# Fitting a minibinder to a DUF1847 protein

How can a small binder cover greasy side chains while satisfying the polar groups around them? This site on a bacterial DUF1847 domain-containing protein mixes methionines and other hydrophobic residues with hydroxyls, backbone groups and acidic loops.

The target sequence: MIFTKALPYNDIKRKLDKSDVITIIGCESCVRASGCGGEEKMQELALKLRKDGYNVVDGYMVPSSCTPKLLFAKLGKNINTIISLACSAGLSNIKRYYSNYKIVETTTDIGLMVTDSDQKILKVTMPYQEHKNERGNEYGLCTGEAMDSKKLLIMEAEK

The starting binder, 64 residues forming two helices joined by a loop: GWRIRLRFILDVIQTDLNHIEIFLSEEGRRGLSDEEVAEIVRELLRDIRRQNRQAERVLRERNQ

Backbone model:
Amino acid sequence: MIFTKALPYNDIKRKLDKSDVITIIGCESCVRASGCGGEEKMQELALKLRKDGYNVVDGYMVPSSCTPKLLFAKLGKNINTIISLACSAGLSNIKRYYSNYKIVETTTDIGLMVTDSDQKILKVTMPYQEHKNERGNEYGLCTGEAMDSKKLLIMEAEK
Amino acid sequence: GWRIRLRFILDVIQTDLNHIEIFLSEEGRRGLSDEEVAEIVRELLRDIRRQNRQAERVLRERNQ
């Protein structure tokens, strides 16, 4: 799974125009597990943008935006802009399927993570080059809160 | 319950499989070297094996 962090709200807003007719397409997988996506975060973002005068008209949730066959929604009339609430893999698929839309990203990929639903924790195990300081950092699963974990996340031995 | 735990495990496995396919594609790797892609794929496979072992445990314990 890919650990993601939300871009600052003002950085997202700078990419939008008041004349844009906006839908959000959100993923229920890595971004939800990271605490920066999912339905609740989509609602929060949509309402914040509406308060700031942006025309957010629709929201679509998919179980996994990195699964191409799940990107089949016909967007509402006059929509010209998609806000992608997904990791870079999901963003790539959204750009491919909706190639004639303005597409605005909302997250940055940190790297690979492992998750444990019983302990409600995630751990960054292989950050990308620009995020090396994240290696071994732990966060609350689905909250994204930084954690000082008291339990060891057990890994598989390499054969 | 055990069904919800199993659903989460299966969703993680499927997500890791999707990412393996993407990182092995020319478009999806987005300029990563073959060595970097190989490291990512090995890490994803390791997580899939971990999740599969957790699924076996959930099934073994489901009637306790």
């Amino acid at each position: 799974m890919i650990f993601t962090k939300a871009l600052p709200y003002n950085d997202i807003k700078r990419k939008l125009d008041k004349s844009d007719v906006i839908t959000i397409i959100g993923c229920e997988s890595c971004v939800r597990a990271s605490g920066c996506g999912g339905e609740e975060k989509m609602q929060e973002l949509a309402l914040k943008l509406r308060k700031d005068g942006y025309n957010v008209v629709d929201g679509y949730m998919v179980p996994s935006s990195c699964t191409p066959k799940l990107l089949f929604a016909k967007l509402g009339k006059n929509i010209n802009t998609i806000i992608s609430l997904a990791c870079s893999a999901g963003l790539s698929n959204i750009k491919r399927y909706y190639s004639n839309y303005k597409i605005v990203e909302t997250t940055t990929d940190i790297g690979l993570m492992v998750t444990d639903s019983d302990q409600k924790i995630l751990k960054v195990t292989m950050p990308y080059q620009e995020h090396k300081n994240e290696r071994g950092n732990e966060y609350g699963l689905c909250t994204g809160e930084a954690m000082d974990s008291k339990k060891l996340l057990i890994m598989e031995a390499e054969k | 319950g055990w069904r919800i735990r199993l659903r989460f495990i299966l969703d993680v496995i499927q997500t890791d499989l999707n990412h393996i396919e993407i990182f092995l594609s020319e478009e999806g790797r987005r300029g990563l070297s073959d060595e970097e892609v190989a490291e990512i794929v090995r890490e994803l496979l390791r997580d899939i094996r971990r999740q599969n072992r957790q699924a076996e445990r959930v099934l073994r314990e489901r009637n306790q």

All structures and binding outcomes here are computed predictions, not laboratory measurements. Each trial modifies the best design so far, and residues belong to the binder unless identified as the target's.

## Lysine in place of Asp47

What does reversing this charge on the second helix do? It is expected to hurt badly. Asp47 rests against the target's Val114, whereas the lysine variant cannot be placed reliably. A long, positive side chain may fit poorly beside that hydrophobic strand residue, and aspartate stays.

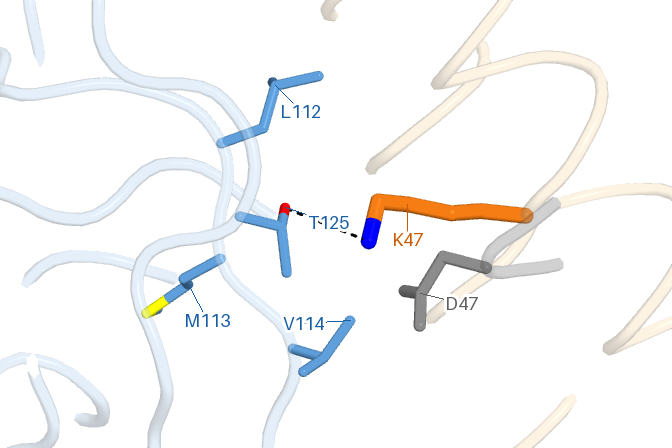
Lysine (orange) in place of Asp47 (gray), with target residues Leu112, Val114 and Thr125 (blue). Here and below, any dashes link polar atoms that lie close in one sampled model; the text goes by what most predictions agree on, which may be fewer bonds.

## Tryptophan in place of Phe8, glutamine in place of Glu43, alanine in place of Arg49

What comes of enlarging a ring and removing two charges? Little change is expected. Tryptophan keeps phenylalanine's contacts with the target's Ser117 and Leu141. Gln43 still meets target Met126 but gives up target Leu112 and Thr125, while Arg49 has only a glancing contact to lose. None is kept.

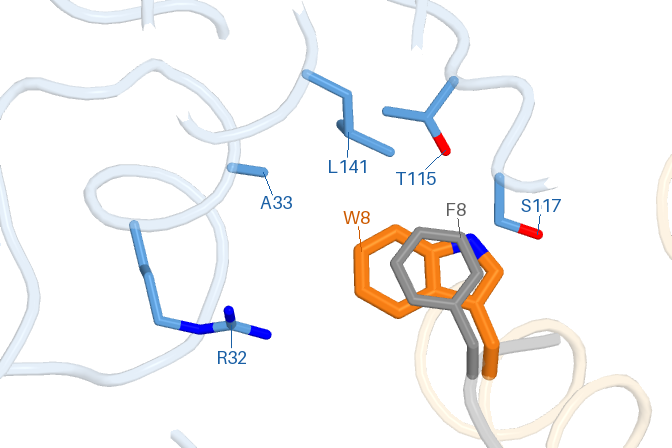
Tryptophan in place of Phe8, with target Thr115, Ser117 and Leu141.

## Alanine in place of Glu39

Does side-chain length matter here? Shortening it is expected to make little difference. Alanine still touches the target's Met126, suggesting that the carboxylate is dispensable, although Arg50 loses its hydrogen bond to the backbone of target Thr115. Glutamate remains.

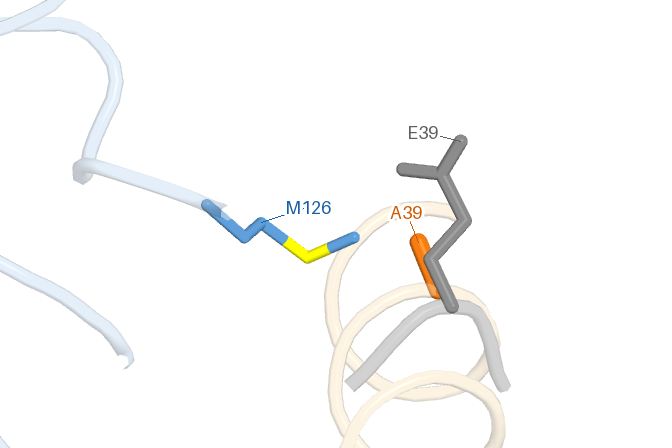
Alanine in place of Glu39, with target Met126.

## Leucine in place of Val12, lysine in place of Glu43, phenylalanine in place of Leu44

How does extra bulk combine with a charge reversal? The set is expected to hurt severely and is dropped. The original residues cover the target's Met1, Leu112 and Met126, and the variant has no dependable binding arrangement. Crowding or charge could be responsible.

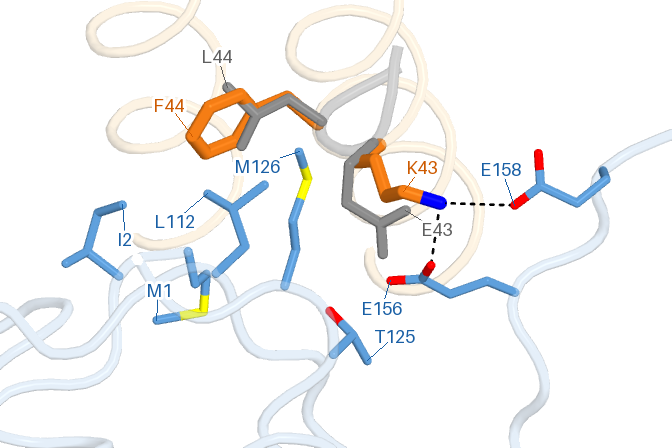
Lysine in place of Glu43 and phenylalanine in place of Leu44, with target Leu112, Thr125 and Met126.

## Aspartate in place of Glu27

What about a shorter acid in the loop? It is expected to be neutral. Neither version holds a steady contact with the target. Arg53 loses its salt bridge to target Glu156 at no evident cost, and the starting design stands.

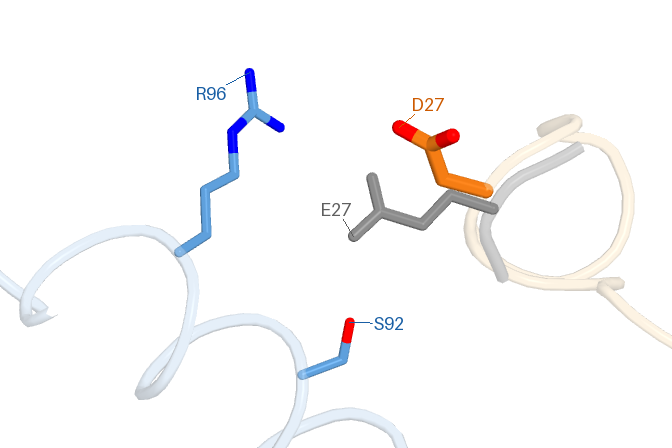
Aspartate in place of Glu27, with target Ser92 and Arg96.

## Glutamine in place of Phe8

What happens when this first-helix ring becomes an amide? Predicted binding stays about level. Phenylalanine lies against the target's Ser117 and Leu141, while glutamine merely grazes that serine, and Arg53's salt bridge again disappears. The ring seems inessential, but the substitution is not adopted.

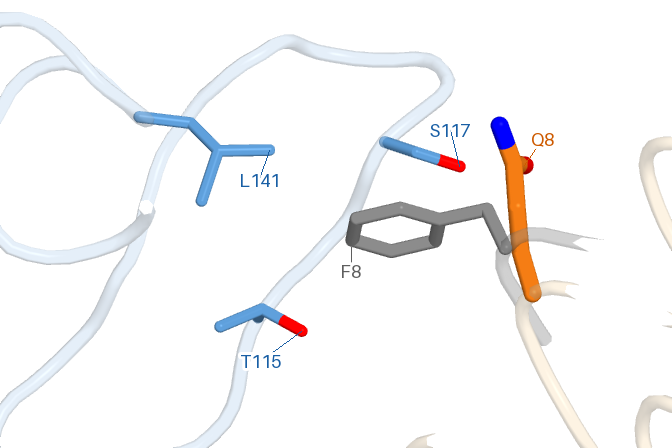
Glutamine in place of Phe8, with target Ser117 and Leu141.

## Glutamate in place of Arg46

Does the sign of this charge matter? The reversal is expected neither to help nor to hurt. A salt bridge with the target's Glu158 gives way to neighbouring negative charges, so the contacts alone do not explain the tolerance. Arginine is retained.

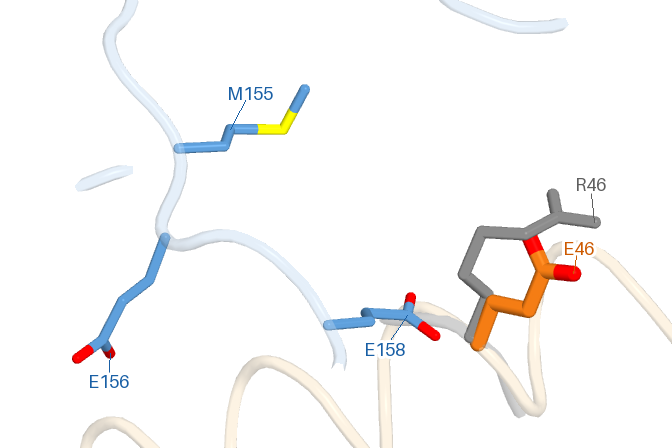
Glutamate in place of Arg46, with target Glu156 and Glu158.

## Valine in place of Glu43, lysine in place of Arg53, asparagine in place of Arg57

How do smaller side chains along the second helix fare? No appreciable effect is expected. Valine preserves contact with the target's Leu112 and Met126, perhaps standing in for glutamate's carbon stem. Lys53 only brushes target Glu156, and position 57 has no lasting contact either way. The set is left behind.

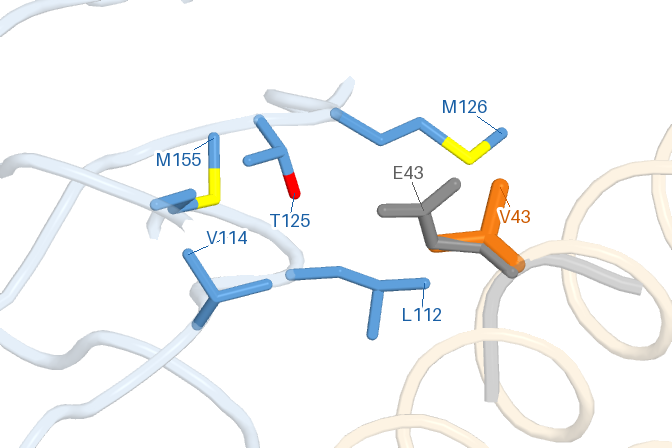
Valine in place of Glu43, with target Leu112, Thr125 and Met126.

## Tyrosine in place of Phe23, alanine in place of Glu43, lysine in place of Arg53

What if position 43 shrinks further, alongside Tyr23 and Lys53? This is expected to hurt, and the variant, which has no trustworthy placement, is discarded. Since the previous trial tolerates Lys53, suspicion falls on the new hydroxyl near the target's Ile2 or on alanine's short reach toward target Leu112 and Met126.

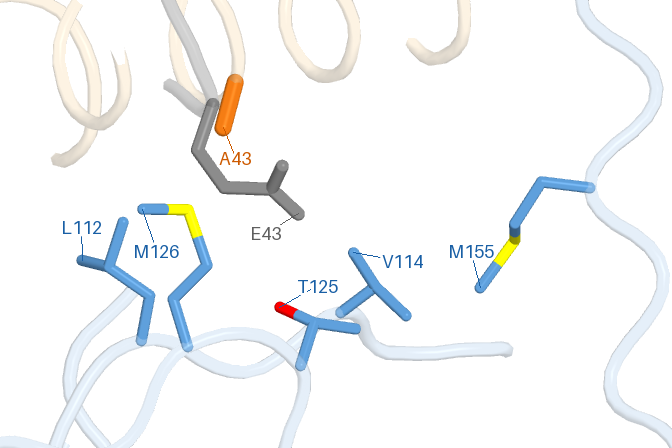
Alanine in place of Glu43, with target Leu112, Thr125 and Met126.

## Histidine in place of Gln51

How does a polar ring compare with an amide? Here it is expected to hurt. Gln51 hydrogen-bonds to the backbone of the target's Thr115, while histidine leaves the binder's position uncertain. The stiffer ring may be unable to reproduce that geometry, and glutamine stays.

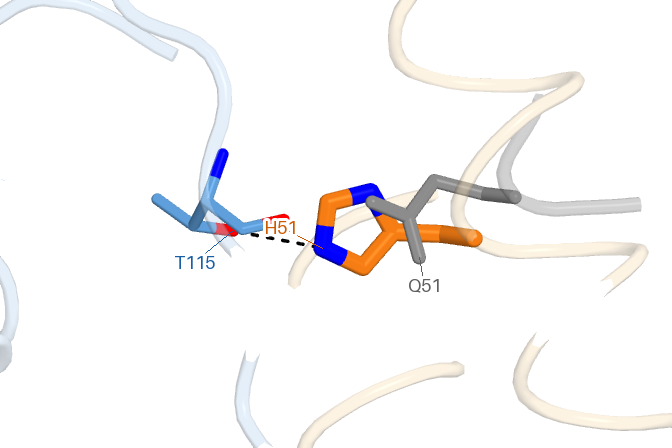
Histidine in place of Gln51, with target Thr115.

## Glutamine in place of His19

What does an amide do midway along the first helix? It is expected to help, giving a new best design so far. Histidine touches the target's Met1, Ile2 and Cys66; glutamine keeps only the isoleucine, while Arg53 gains a salt bridge to target Glu158. The flexible amide may sit more comfortably beside the target's N-terminus, though the local contacts offer no clear explanation.

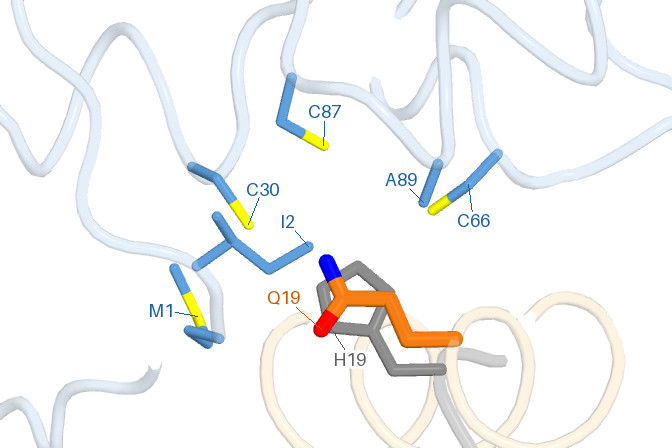
Glutamine in place of His19, with target Met1, Ile2 and Cys66.

## Tyrosine in place of Glu36 and Glu43, phenylalanine in place of Leu44

What does a more aromatic second helix bring? It is expected to hurt greatly and is not carried forward. Glu36 only skims the target's Gln129, but Glu43 and Leu44 both lean on target Leu112, and the variant finds no convincing fit. Both trials containing Phe44 fare badly, suggesting crowding, although both also alter position 43.

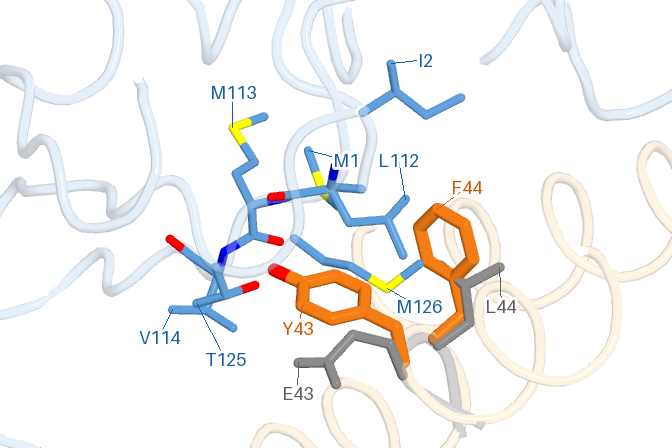
Tyrosine in place of Glu43 and phenylalanine in place of Leu44, overlaid on the earlier design's pose, with target Leu112 and Met126.

## Tyrosine in place of Ile40

And a single ring at position 40? This substitution is expected to help and is kept. Tyrosine maintains contact with the target's Leu112 and Met126 and also reaches its Tyr128. Phe23 now meets that same target ring, and Asp47 regains contact with target Val114. Broader burial of nonpolar surface plausibly explains the gain.

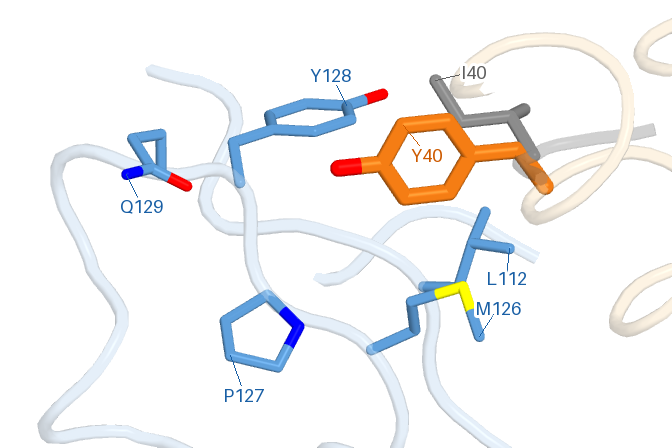
Tyrosine in place of Ile40, with target Leu112, Met126 and Tyr128.

## Histidine in place of Arg50

How does a shorter, mostly neutral side chain fare here? It is expected to hurt. Contact shifts from the target's Val114 to its Met155, and Arg46 loses its salt bridge with target Glu158. Arginine, which stays, probably suits this acidic neighbourhood through its reach and charge.

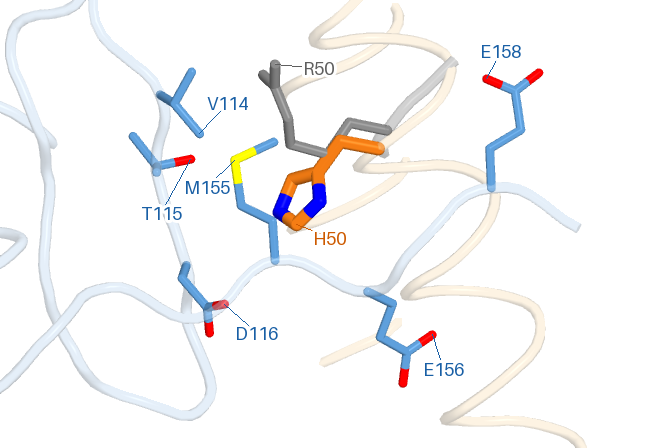
Histidine in place of Arg50, with target Val114, Met155 and Glu158.

## Tyrosine in place of Phe8, phenylalanine in place of Leu32, isoleucine in place of Tyr40

What follows from redistributing the rings? Together, these substitutions are expected to help, and all are adopted. Tyr8 trades contact with the target's Leu141 for a hydrogen bond to its Thr115. In the loop, Phe32 reaches target Tyr128, which leucine does not, and the restored Ile40 touches it too, though no longer target Leu112 or Met126.

Elsewhere, Arg30 meets target Ser88, while Phe23 and Asp47 lose their recently gained contacts. Phe32 may take over Tyr40's role, but the contributions cannot be separated.

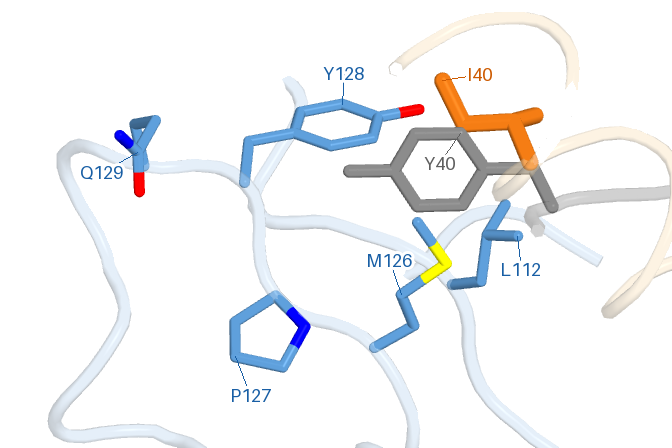
Isoleucine in place of Tyr40, with target Leu112, Met126 and Tyr128.

## Histidine in place of Asp11, tyrosine in place of Ile22, lysine in place of Gln54

What do two polar rings and a positive charge do? The combination is expected to help and is carried forward. Two previously unengaged positions find partners: His11 hydrogen-bonds to the target's Ser29, and Lys54 forms salt bridges with its Asp116 and Asp118. Tyr22 leaves target Cys66 and spreads across target Ser88, Ala89 and Ser92.

Gln19 also gains contact with target Met1 and a hydrogen bond to the backbone of target Ile2. Glu27 bonds to target Ser92, while Arg30 lets go of target Ser88. Better polar pairing is a likely reason for the outcome, though no substitution can claim it alone.

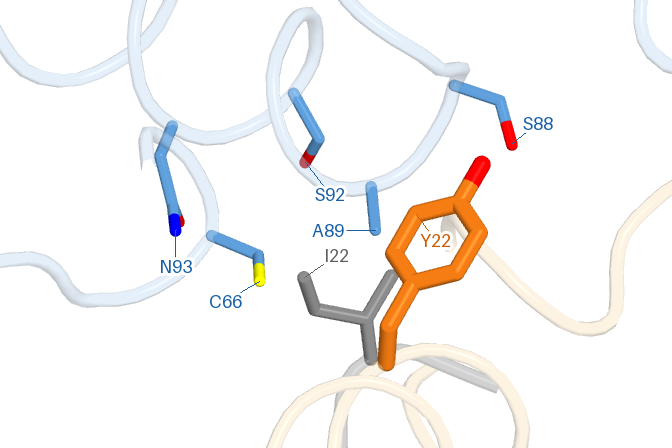
Tyrosine in place of Ile22, with target Cys66, Ser88, Ala89 and Ser92.

## The resulting design

The overall best design: GWRIRLRYILHVIQTDLNQIEYFLSEEGRRGFSDEEVAEIVRELLRDIRRQNRKAERVLRERNQ

It carries Tyr8, His11, Gln19, Tyr22, Phe32 and Lys54. Its interface is modelled with confidence, and it is predicted to bind far better than the starting design.

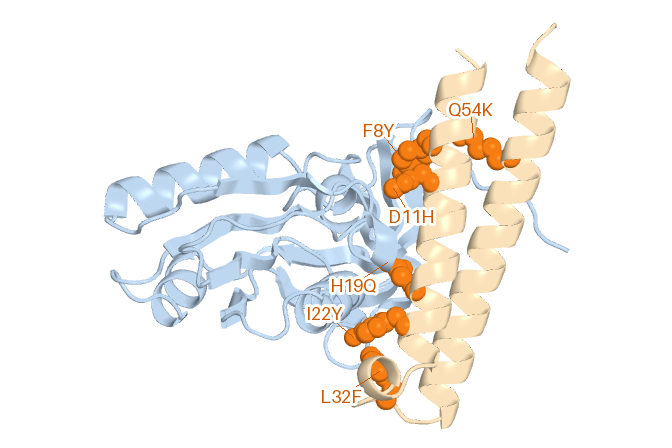
The final complex, with the target pale blue, the binder pale orange and side chains that differ from the start as orange spheres.

## What this target wants from a binder

On the first helix, the predictions favor glutamine at position 19, beside the target's Met1 and Ile2. As parts of combinations, they also favor hydrogen-bonding rings at 8 and 11 and tyrosine at 22. The target's Tyr128 appears to welcome an aromatic partner, from either position 40 or loop position 32.

On the second helix, they favor the moderate bulk of Ile40, Glu43 and Leu44 over the target's Leu112 and Met126, and the amide of Gln51 against the backbone of its Thr115. Long, positive side chains at 50 and 54 appear to suit the target's acidic residues, while charge at 39 and 46 matters little.

The predictions argue against lysine at 47 and histidine at 50 or 51. They also disfavor pairing Phe44 with lysine or tyrosine at 43, or Tyr23 with Ala43, although those warnings come only from larger sets of substitutions.